What a small helical binder needs to hold a coiled-coil protein

The target is a small protein from Pseudomonadota that contains a coiled-coil domain, and its sequence is: MTDEDDVEFRAELVRLQQEHRDLDAAIAALQLSPARDLLQLQRLKKRKLQLRDRIAFIEDQITPDIIA
The binder, an 89-residue minibinder, starts from this sequence: SAAHSRRVRELREVARLVMRKGPSVMMPAGREARRLIAEMSIAELDAAMRLLDEGERAVAGSENLEFFFSFNRRVARNQRRRLARRAAQ

In silico complex, binder last:
């Protein structure tokens, strides 16, 4: 991975990590709501798993296993 | 032709492996794809981008596999742009 790619993908990683944290907060708030929407909760949890998997993949591609 | 180079053939084999085995091999497959892309010429990268686009379409509906192909197409595009910039200097 070149230095330019590393910068681009690390910036994407930061964005995805922030979205993952925001989803955690949204899920927690929805679970506490008296009028909780189970379909919306399921959709948010699916998106959260998708982000987790994408974050893990990017981390594997850009982190220094290739250095160590 | 560039489409028949050893590096492009090997990338095609990586893509087939991912399609066959699914997410369990995505990380080592991604490392291999990135290694191949780093050594490719512009002509080989054009072929690689077509191959990766075809792969993404072939796995439509599988989020993780779609992302594997789109990510590596971006790696190939970025490498191609770097080589094109160097050639223009």
The structures and the binding effects described here are all computed, and however plausible they look, none has been measured.

Is binding predicted to be better after F71A/R77H, or not? Not. It's worse. F71 sits on the binder's fourth helix, where its ring packs against the target's F9, F57, I58 and Q61. R77, on the same helix, only grazes the target's E8. With both mutations in place the model no longer settles on a clear position for either residue, so new contacts can't be read. A likely reason is size: alanine is too small to fill the space a phenylalanine leaves. Still, the two changes come together, and neither can be blamed alone. The starting design remains the best design so far.

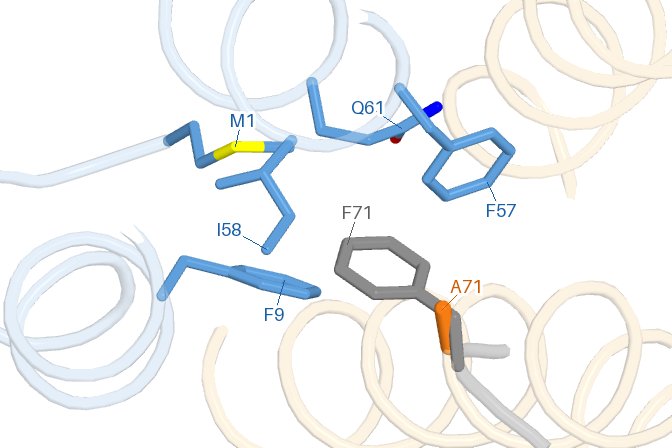
Close-up of F71A, with the old side chain in gray, the new one in orange and the target's M1, F9, F57, I58 and Q61 in blue. Dashes in these pictures mark polar contacts in a single prediction; the text follows the consensus of the predictions, so the two can differ.

What does F71Q/N78Y do to the binder's predicted affinity for the target? Lowers it, by a lot. F71 is the same ring as before, set among F9, F57, I58 and Q61. N78, further along the fourth helix, hydrogen-bonds to the target's D5 and E8. The modelled mutant gives no dependable placement for Q71 or Y78, so what replaces those contacts is unknown. Glutamine's polar end is probably a poor match for greasy neighbors such as F9, F57 and I58, though the change at 78 may matter too. Neither mutation is kept.

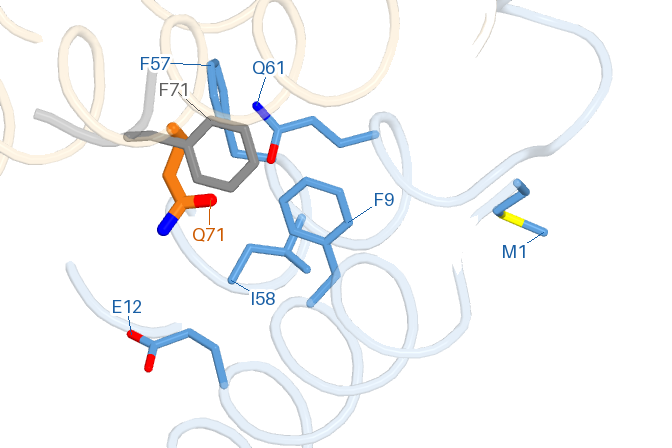
Close-up of F71Q, with the target's M1, F9, E12, F57, I58 and Q61 drawn.

Is predicted binding gained or reduced with M27N? Neither; it's about the same. M27 is on the binder's second helix and packs on the target's A56, F57 and D60. In the mutant, N27 keeps its contact with D60 and lets go of A56 and F57, while its backbone now hydrogen-bonds to Q61. Perhaps the new hydrogen bond makes up for the lost greasy contact. With no clear gain, the best design so far keeps its methionine.

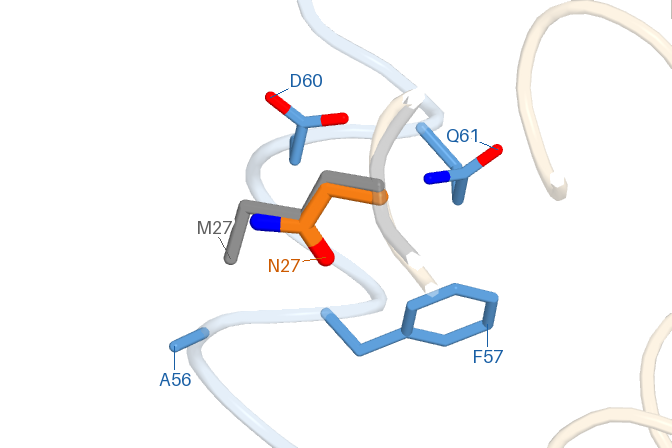
Close-up of M27N, with the target's A56, F57, D60 and Q61 drawn.

Does the F71N/R74S variant retain less predicted affinity for the target than the best design so far? Yes, it retains far less. Besides the F71 ring, this mutant loses R74, a fourth-helix arginine that packs on the target's F9 and forms salt bridges, pairings of opposite charges, with E8 and E12. The model can't place N71 or S74 with any certainty. Serine carries no charge, so it can't pair with those two acids as arginine does, which may be part of the cost. How the loss divides between the two positions is not shown, and both mutations are dropped.

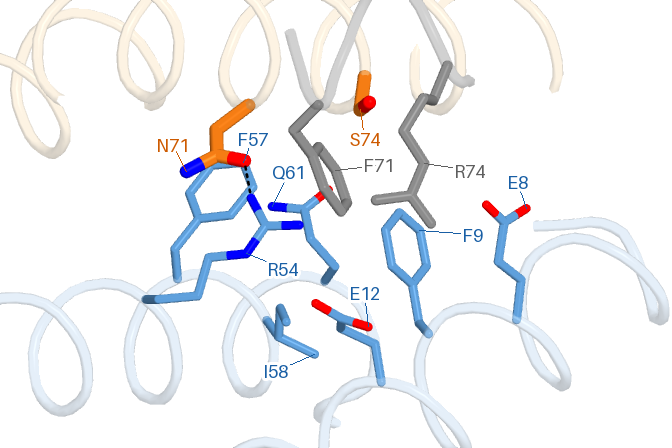
Close-up of F71N and R74S, with the target's E8, F9, E12, R54, F57, I58 and Q61 drawn.

Does R34D/N78L render the binder less effective at binding the target, as far as the model can tell? Yes, much less effective. R34, on the second helix, packs on the target's M1 and Q61, and its side chain hydrogen-bonds to the backbone of Q61. N78 holds D5 and E8 by hydrogen bonds. Neither new side chain has a trustworthy position in the model. Leucine's side chain can't form hydrogen bonds, so it is probably a poor partner for two acids, but D34 could be just as responsible. The best design so far doesn't change.

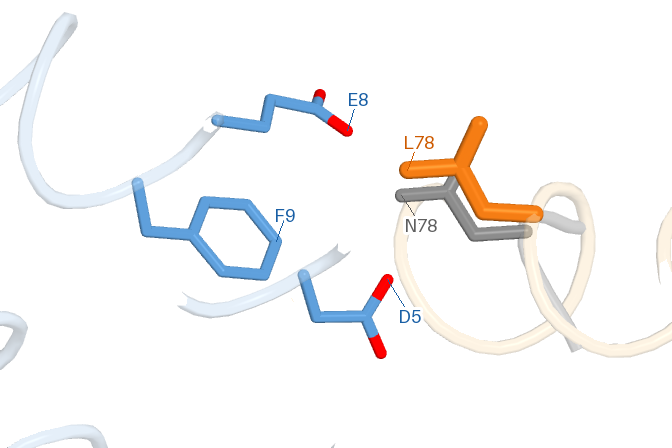
Close-up of N78L, with the variant laid onto the earlier design's pose and the target's D5, E8 and F9 drawn.

Is binding predicted to be better after F71M, or not? Not. It's worse, and this time the mutation stands alone, so the drop belongs to position 71. Where the phenylalanine touches F9, F57, I58 and Q61, the methionine touches only F9. Nearby, the binder's R74 gives up its packing on F9 and packs on E8 instead. Methionine is greasy and fairly large, so the likely lack is the flat aromatic ring. F71 stays.

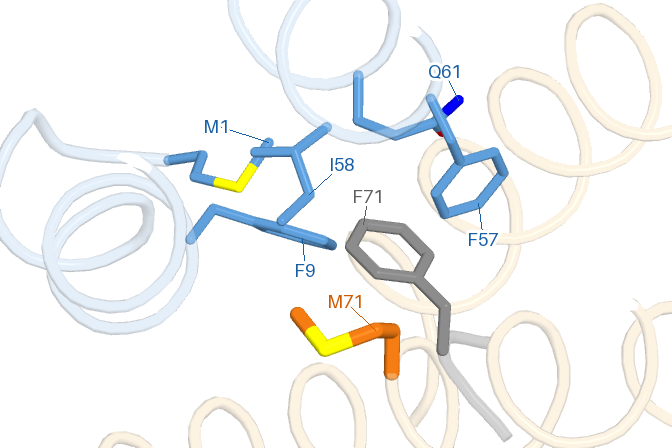
Close-up of F71M, with the target's M1, F9, F57, I58 and Q61 drawn.

What does R34E/Q79F do to the binder's predicted affinity? Lowers it, again by a lot. R34 is the second-helix arginine that reaches M1 and the backbone of Q61. Q79, on the fourth helix, just brushes the target's T2. The model leaves both replacements without a reliable position. Glutamate reverses the arginine's charge, and with the target's acidic D60 close by, a negative side chain is plausibly unwelcome. The phenylalanine at 79 might also do harm, and this pair can't separate the two. Neither is carried forward.

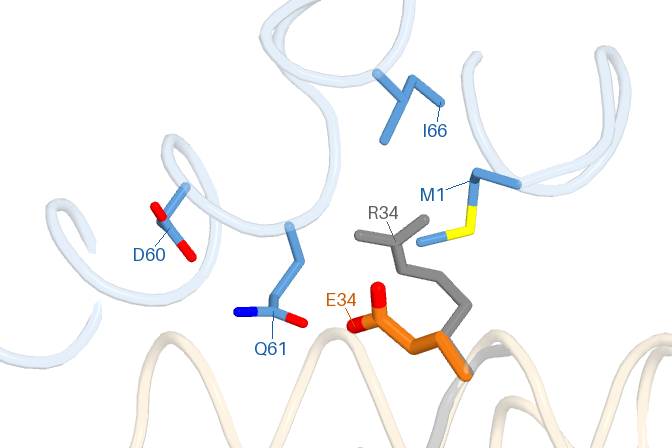
Close-up of R34E, with the variant laid onto the earlier design's pose and the target's M1, D60, Q61 and I66 drawn.

Is predicted binding gained or reduced with F68A/V75L? Gained. Both residues are on the fourth helix. F68 packs on the target's F57, and the much smaller A68 still does. V75 packs on F9, and the longer L75 reaches M1 as well. Elsewhere, the binder's N64 picks up a hydrogen bond to R54. Leucine's extra length probably helps it cover more of the target's greasy surface, though the pair doesn't show which mutation earns the gain. Both are kept, and this mutant becomes the best design so far.

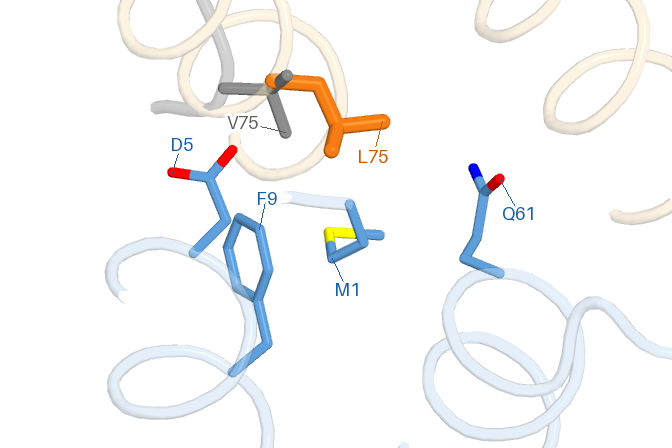
Close-up of V75L, with the target's M1, D5, F9 and Q61 drawn.

Does the R31Y/F71I variant retain less predicted affinity than the best design so far? Yes, far less. R31, on the second helix, packs on the target's D60 and forms a salt bridge with it; Y31 merely skims D60, Q61 and D65. At 71, isoleucine still packs on F9, F57 and Q61 but loses I58. The binder's E63 also loses its packing on Q50, and N64 its hydrogen bond to D53, while L75 gains contact with Q61. Tyrosine has no positive charge to offer D60, which may explain part of the drop, but the two mutations can't be told apart. R31 and F71 both stay.

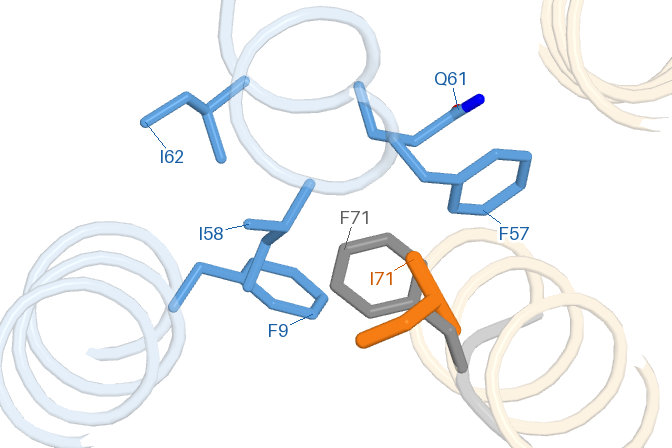
Close-up of F71I, with the target's F9, F57, I58, Q61 and I62 drawn.

Does M26A/G30N render the binder less effective, by prediction? Yes, much less effective. Both positions are on the second helix. M26 packs on the target's F57, whereas A26 has no lasting contact with the target. G30 offers a backbone hydrogen bond to Q61; N30 loses it and packs on F57 instead. On the fourth helix, R74 no longer packs on F9, nor L75 on M1. Alanine is probably too short to stand in for methionine against F57, though the change at 30 shares the suspicion. The best design so far stands.

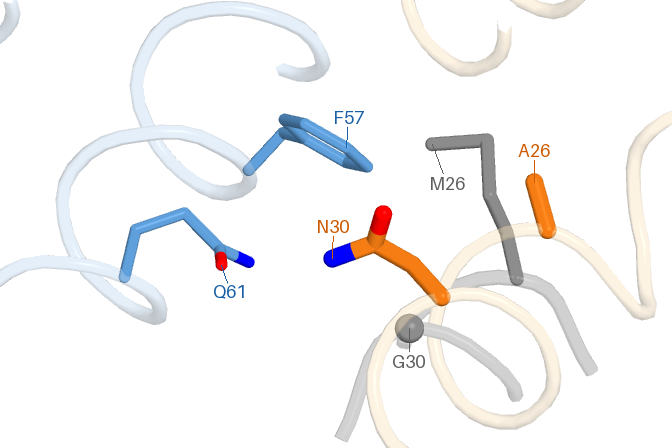
Close-up of G30N and M26A, with the target's F57 and Q61 drawn.

Is binding predicted to be better after N64R, or not? Better, yes. N64, on the fourth helix, hydrogen-bonds to the target's D53 and R54. R64 packs on D53 and forms a salt bridge with it. The binder's R31 also gains a backbone hydrogen bond to Q61, while E63 loses one to R54. The likely reason is charge: a positive arginine suits a negative aspartate better than a neutral asparagine does. As a single mutation it gets the credit itself. It joins F68A and V75L in the best design so far.

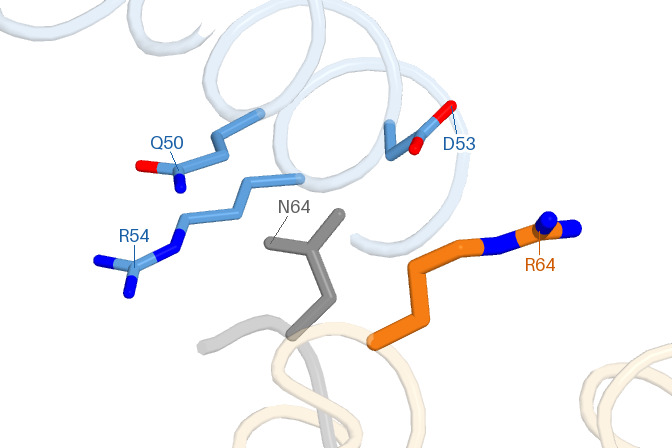
Close-up of N64R, with the target's Q50, D53 and R54 drawn.

What does R34K/R74N do to the binder's predicted affinity? Lowers it sharply. K34 still packs on the target's M1 and hydrogen-bonds to the backbone of Q61, but the salt bridge R34 makes with D65 is gone. R74 packs on F9 and pairs with E12; N74 has no firm contact with the target. The binder's R35 also loses a salt bridge with D65, and N78 its hydrogen bond to D5. Since K34 keeps much of its footing, the uncharged N74 looks the likelier culprit, but that is only an inference from a joint change. Both arginines remain.

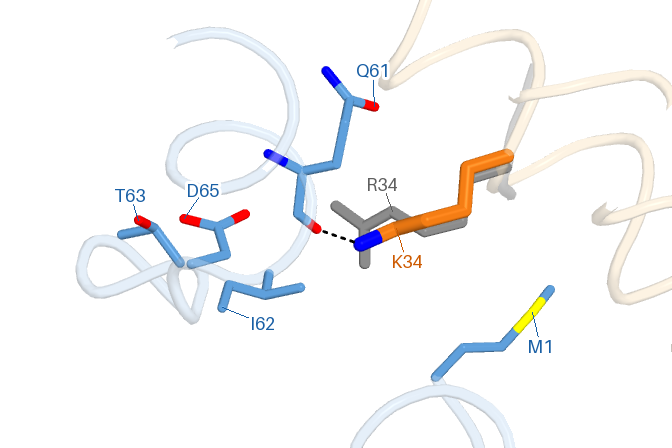
Close-up of R34K, with the target's M1, Q61, I62, T63 and D65 drawn.

Is predicted binding gained or reduced with F71Y? Neither; it's about the same. Y71 packs on the same four target residues as F71: F9, F57, I58 and Q61. The one recorded loss is elsewhere, a salt bridge between the binder's R34 and the target's D65. Tyrosine is a phenylalanine with a hydroxyl added, so keeping the ring is probably what keeps the contacts. With nothing gained, the best design so far still carries F71.

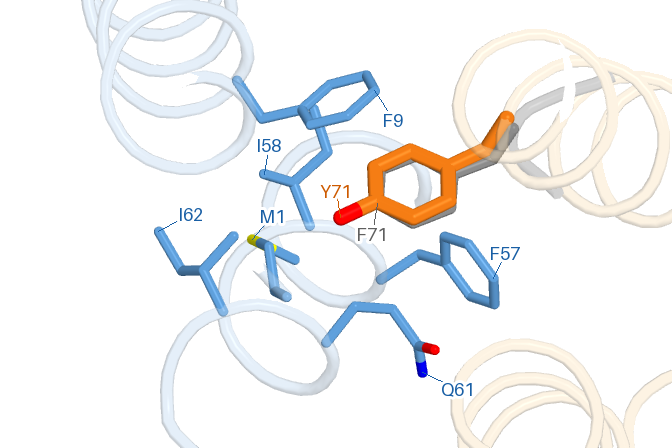
Close-up of F71Y, with the target's M1, F9, F57, I58, Q61 and I62 drawn.

Does the M27N/E32A variant retain less predicted affinity than the best design so far? No, it holds more. Both changes are on the second helix. N27 loses M27's packing on A56 and F57 but keeps D60 and the backbone hydrogen bond to Q61. Position 32 has no steady contact with the target either before or after. The contacts therefore don't explain the gain. M27N made little difference by itself in the starting design, but that doesn't prove E32A deserves the credit here. Both mutations are kept, giving a new best design so far.

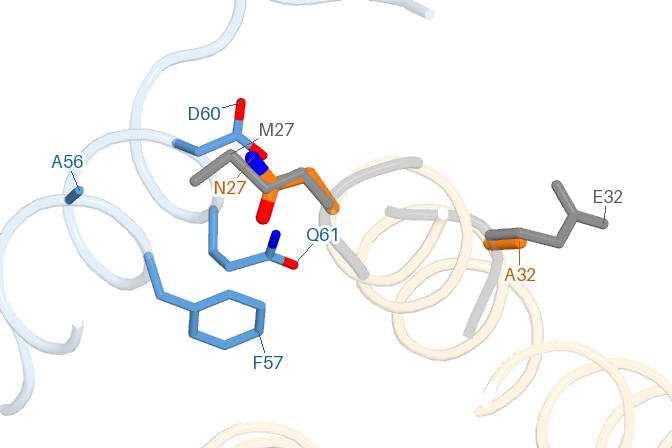
Close-up of M27N and E32A, with the target's A56, F57, D60 and Q61 drawn.

Does F67Q render the binder less effective in the model? Yes, much less effective. F67 is on the fourth helix and packs on the target's R54, F57 and I58. Q67 holds on to R54 only. Its polar side chain is probably a poor replacement for a greasy ring beside F57 and I58. Nothing else is mutated, so the large loss can be laid at this position. F67 stays.

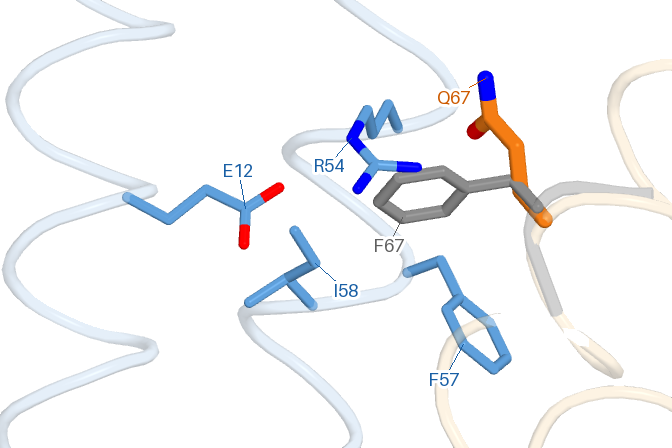
Close-up of F67Q, with the target's E12, R54, F57 and I58 drawn.

Is binding predicted to be better after R82K/R85Q, or not? Not. It's worse. These two arginines lie toward the end of the fourth helix. K82 keeps R82's contacts with T2 and its salt bridge with D5, but loses the one with E4. R85 also pairs with E4, while Q85 has no stable contact with the target. In addition, R74 stops packing on F9. Glutamine has no charge to offer E4, which fits the drop, although the share owed to each mutation is unknown. Both arginines stay.

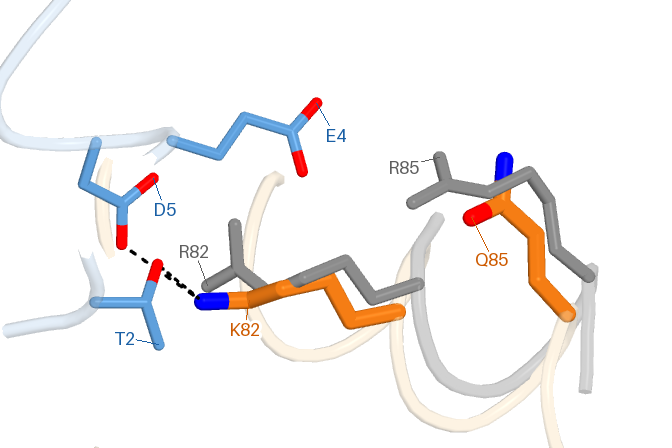
Close-up of R82K and R85Q, with the target's T2, E4 and D5 drawn.

What does G30I/F67E do to the binder's predicted affinity? Lowers it, by a wide margin. G30 lightly touches the target's Q61, and F67 packs on R54, F57 and I58. The model is unsure where I30 and E67 go, so their contacts can't be described. A charged glutamate is probably ill suited to the greasy F57 and I58, but bulky I30 may contribute as well. Neither mutation is adopted.

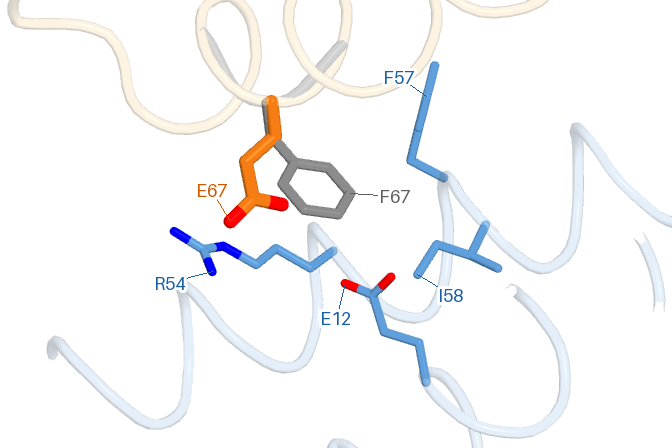
Close-up of F67E, with the variant laid onto the earlier design's pose and the target's E12, R54, F57 and I58 drawn.

The best design overall is therefore the one carrying M27N/E32A/N64R/F68A/V75L, predicted to bind far better than the starting design: SAAHSRRVRELREVARLVMRKGPSVMNPAGRAARRLIAEMSIAELDAAMRLLDEGERAVAGSERLEFAFSFNRRLARNQRRRLARRAAQ

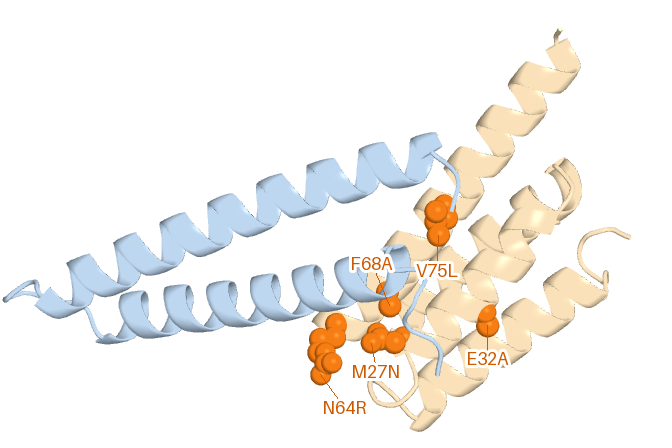
The whole final complex, with the target in pale blue, the binder in pale orange and the side chains that differ from the start as orange spheres.

What does this target want from a binder? The predictions favor a greasy center on the fourth helix. Position 71 needs an aromatic ring: tyrosine does as well as phenylalanine, methionine alone is worse, and alanine, glutamine, asparagine and isoleucine all appear in losing pairs. Position 67 also favors phenylalanine, and glutamine there is costly by itself. Leucine at 75 and alanine at 68 came in together with a gain, so a large ring at 68 seems unnecessary.

Around that center the target is acidic, and the predictions favor positive side chains facing it. Arginine at 64, opposite D53, is the clearest case, since it was tested alone. Arginines at 31, 74, 82 and 85 face D60, E8 and E12, E4 and D5, and E4; replacing them went with losses, always in pairs. R34, which reaches M1 and the backbone of Q61, is best left alone, especially from acidic replacements, and N78 is best kept for D5 and E8, with the same caution about pairs.

On the second helix, M26 and G30 are safer unchanged, while 27 accepts asparagine. E32A came with a gain that the contacts can't explain. Above all, the predictions advise against polar or charged side chains at 67 and 71, and against giving up the arginines that meet the target's acids.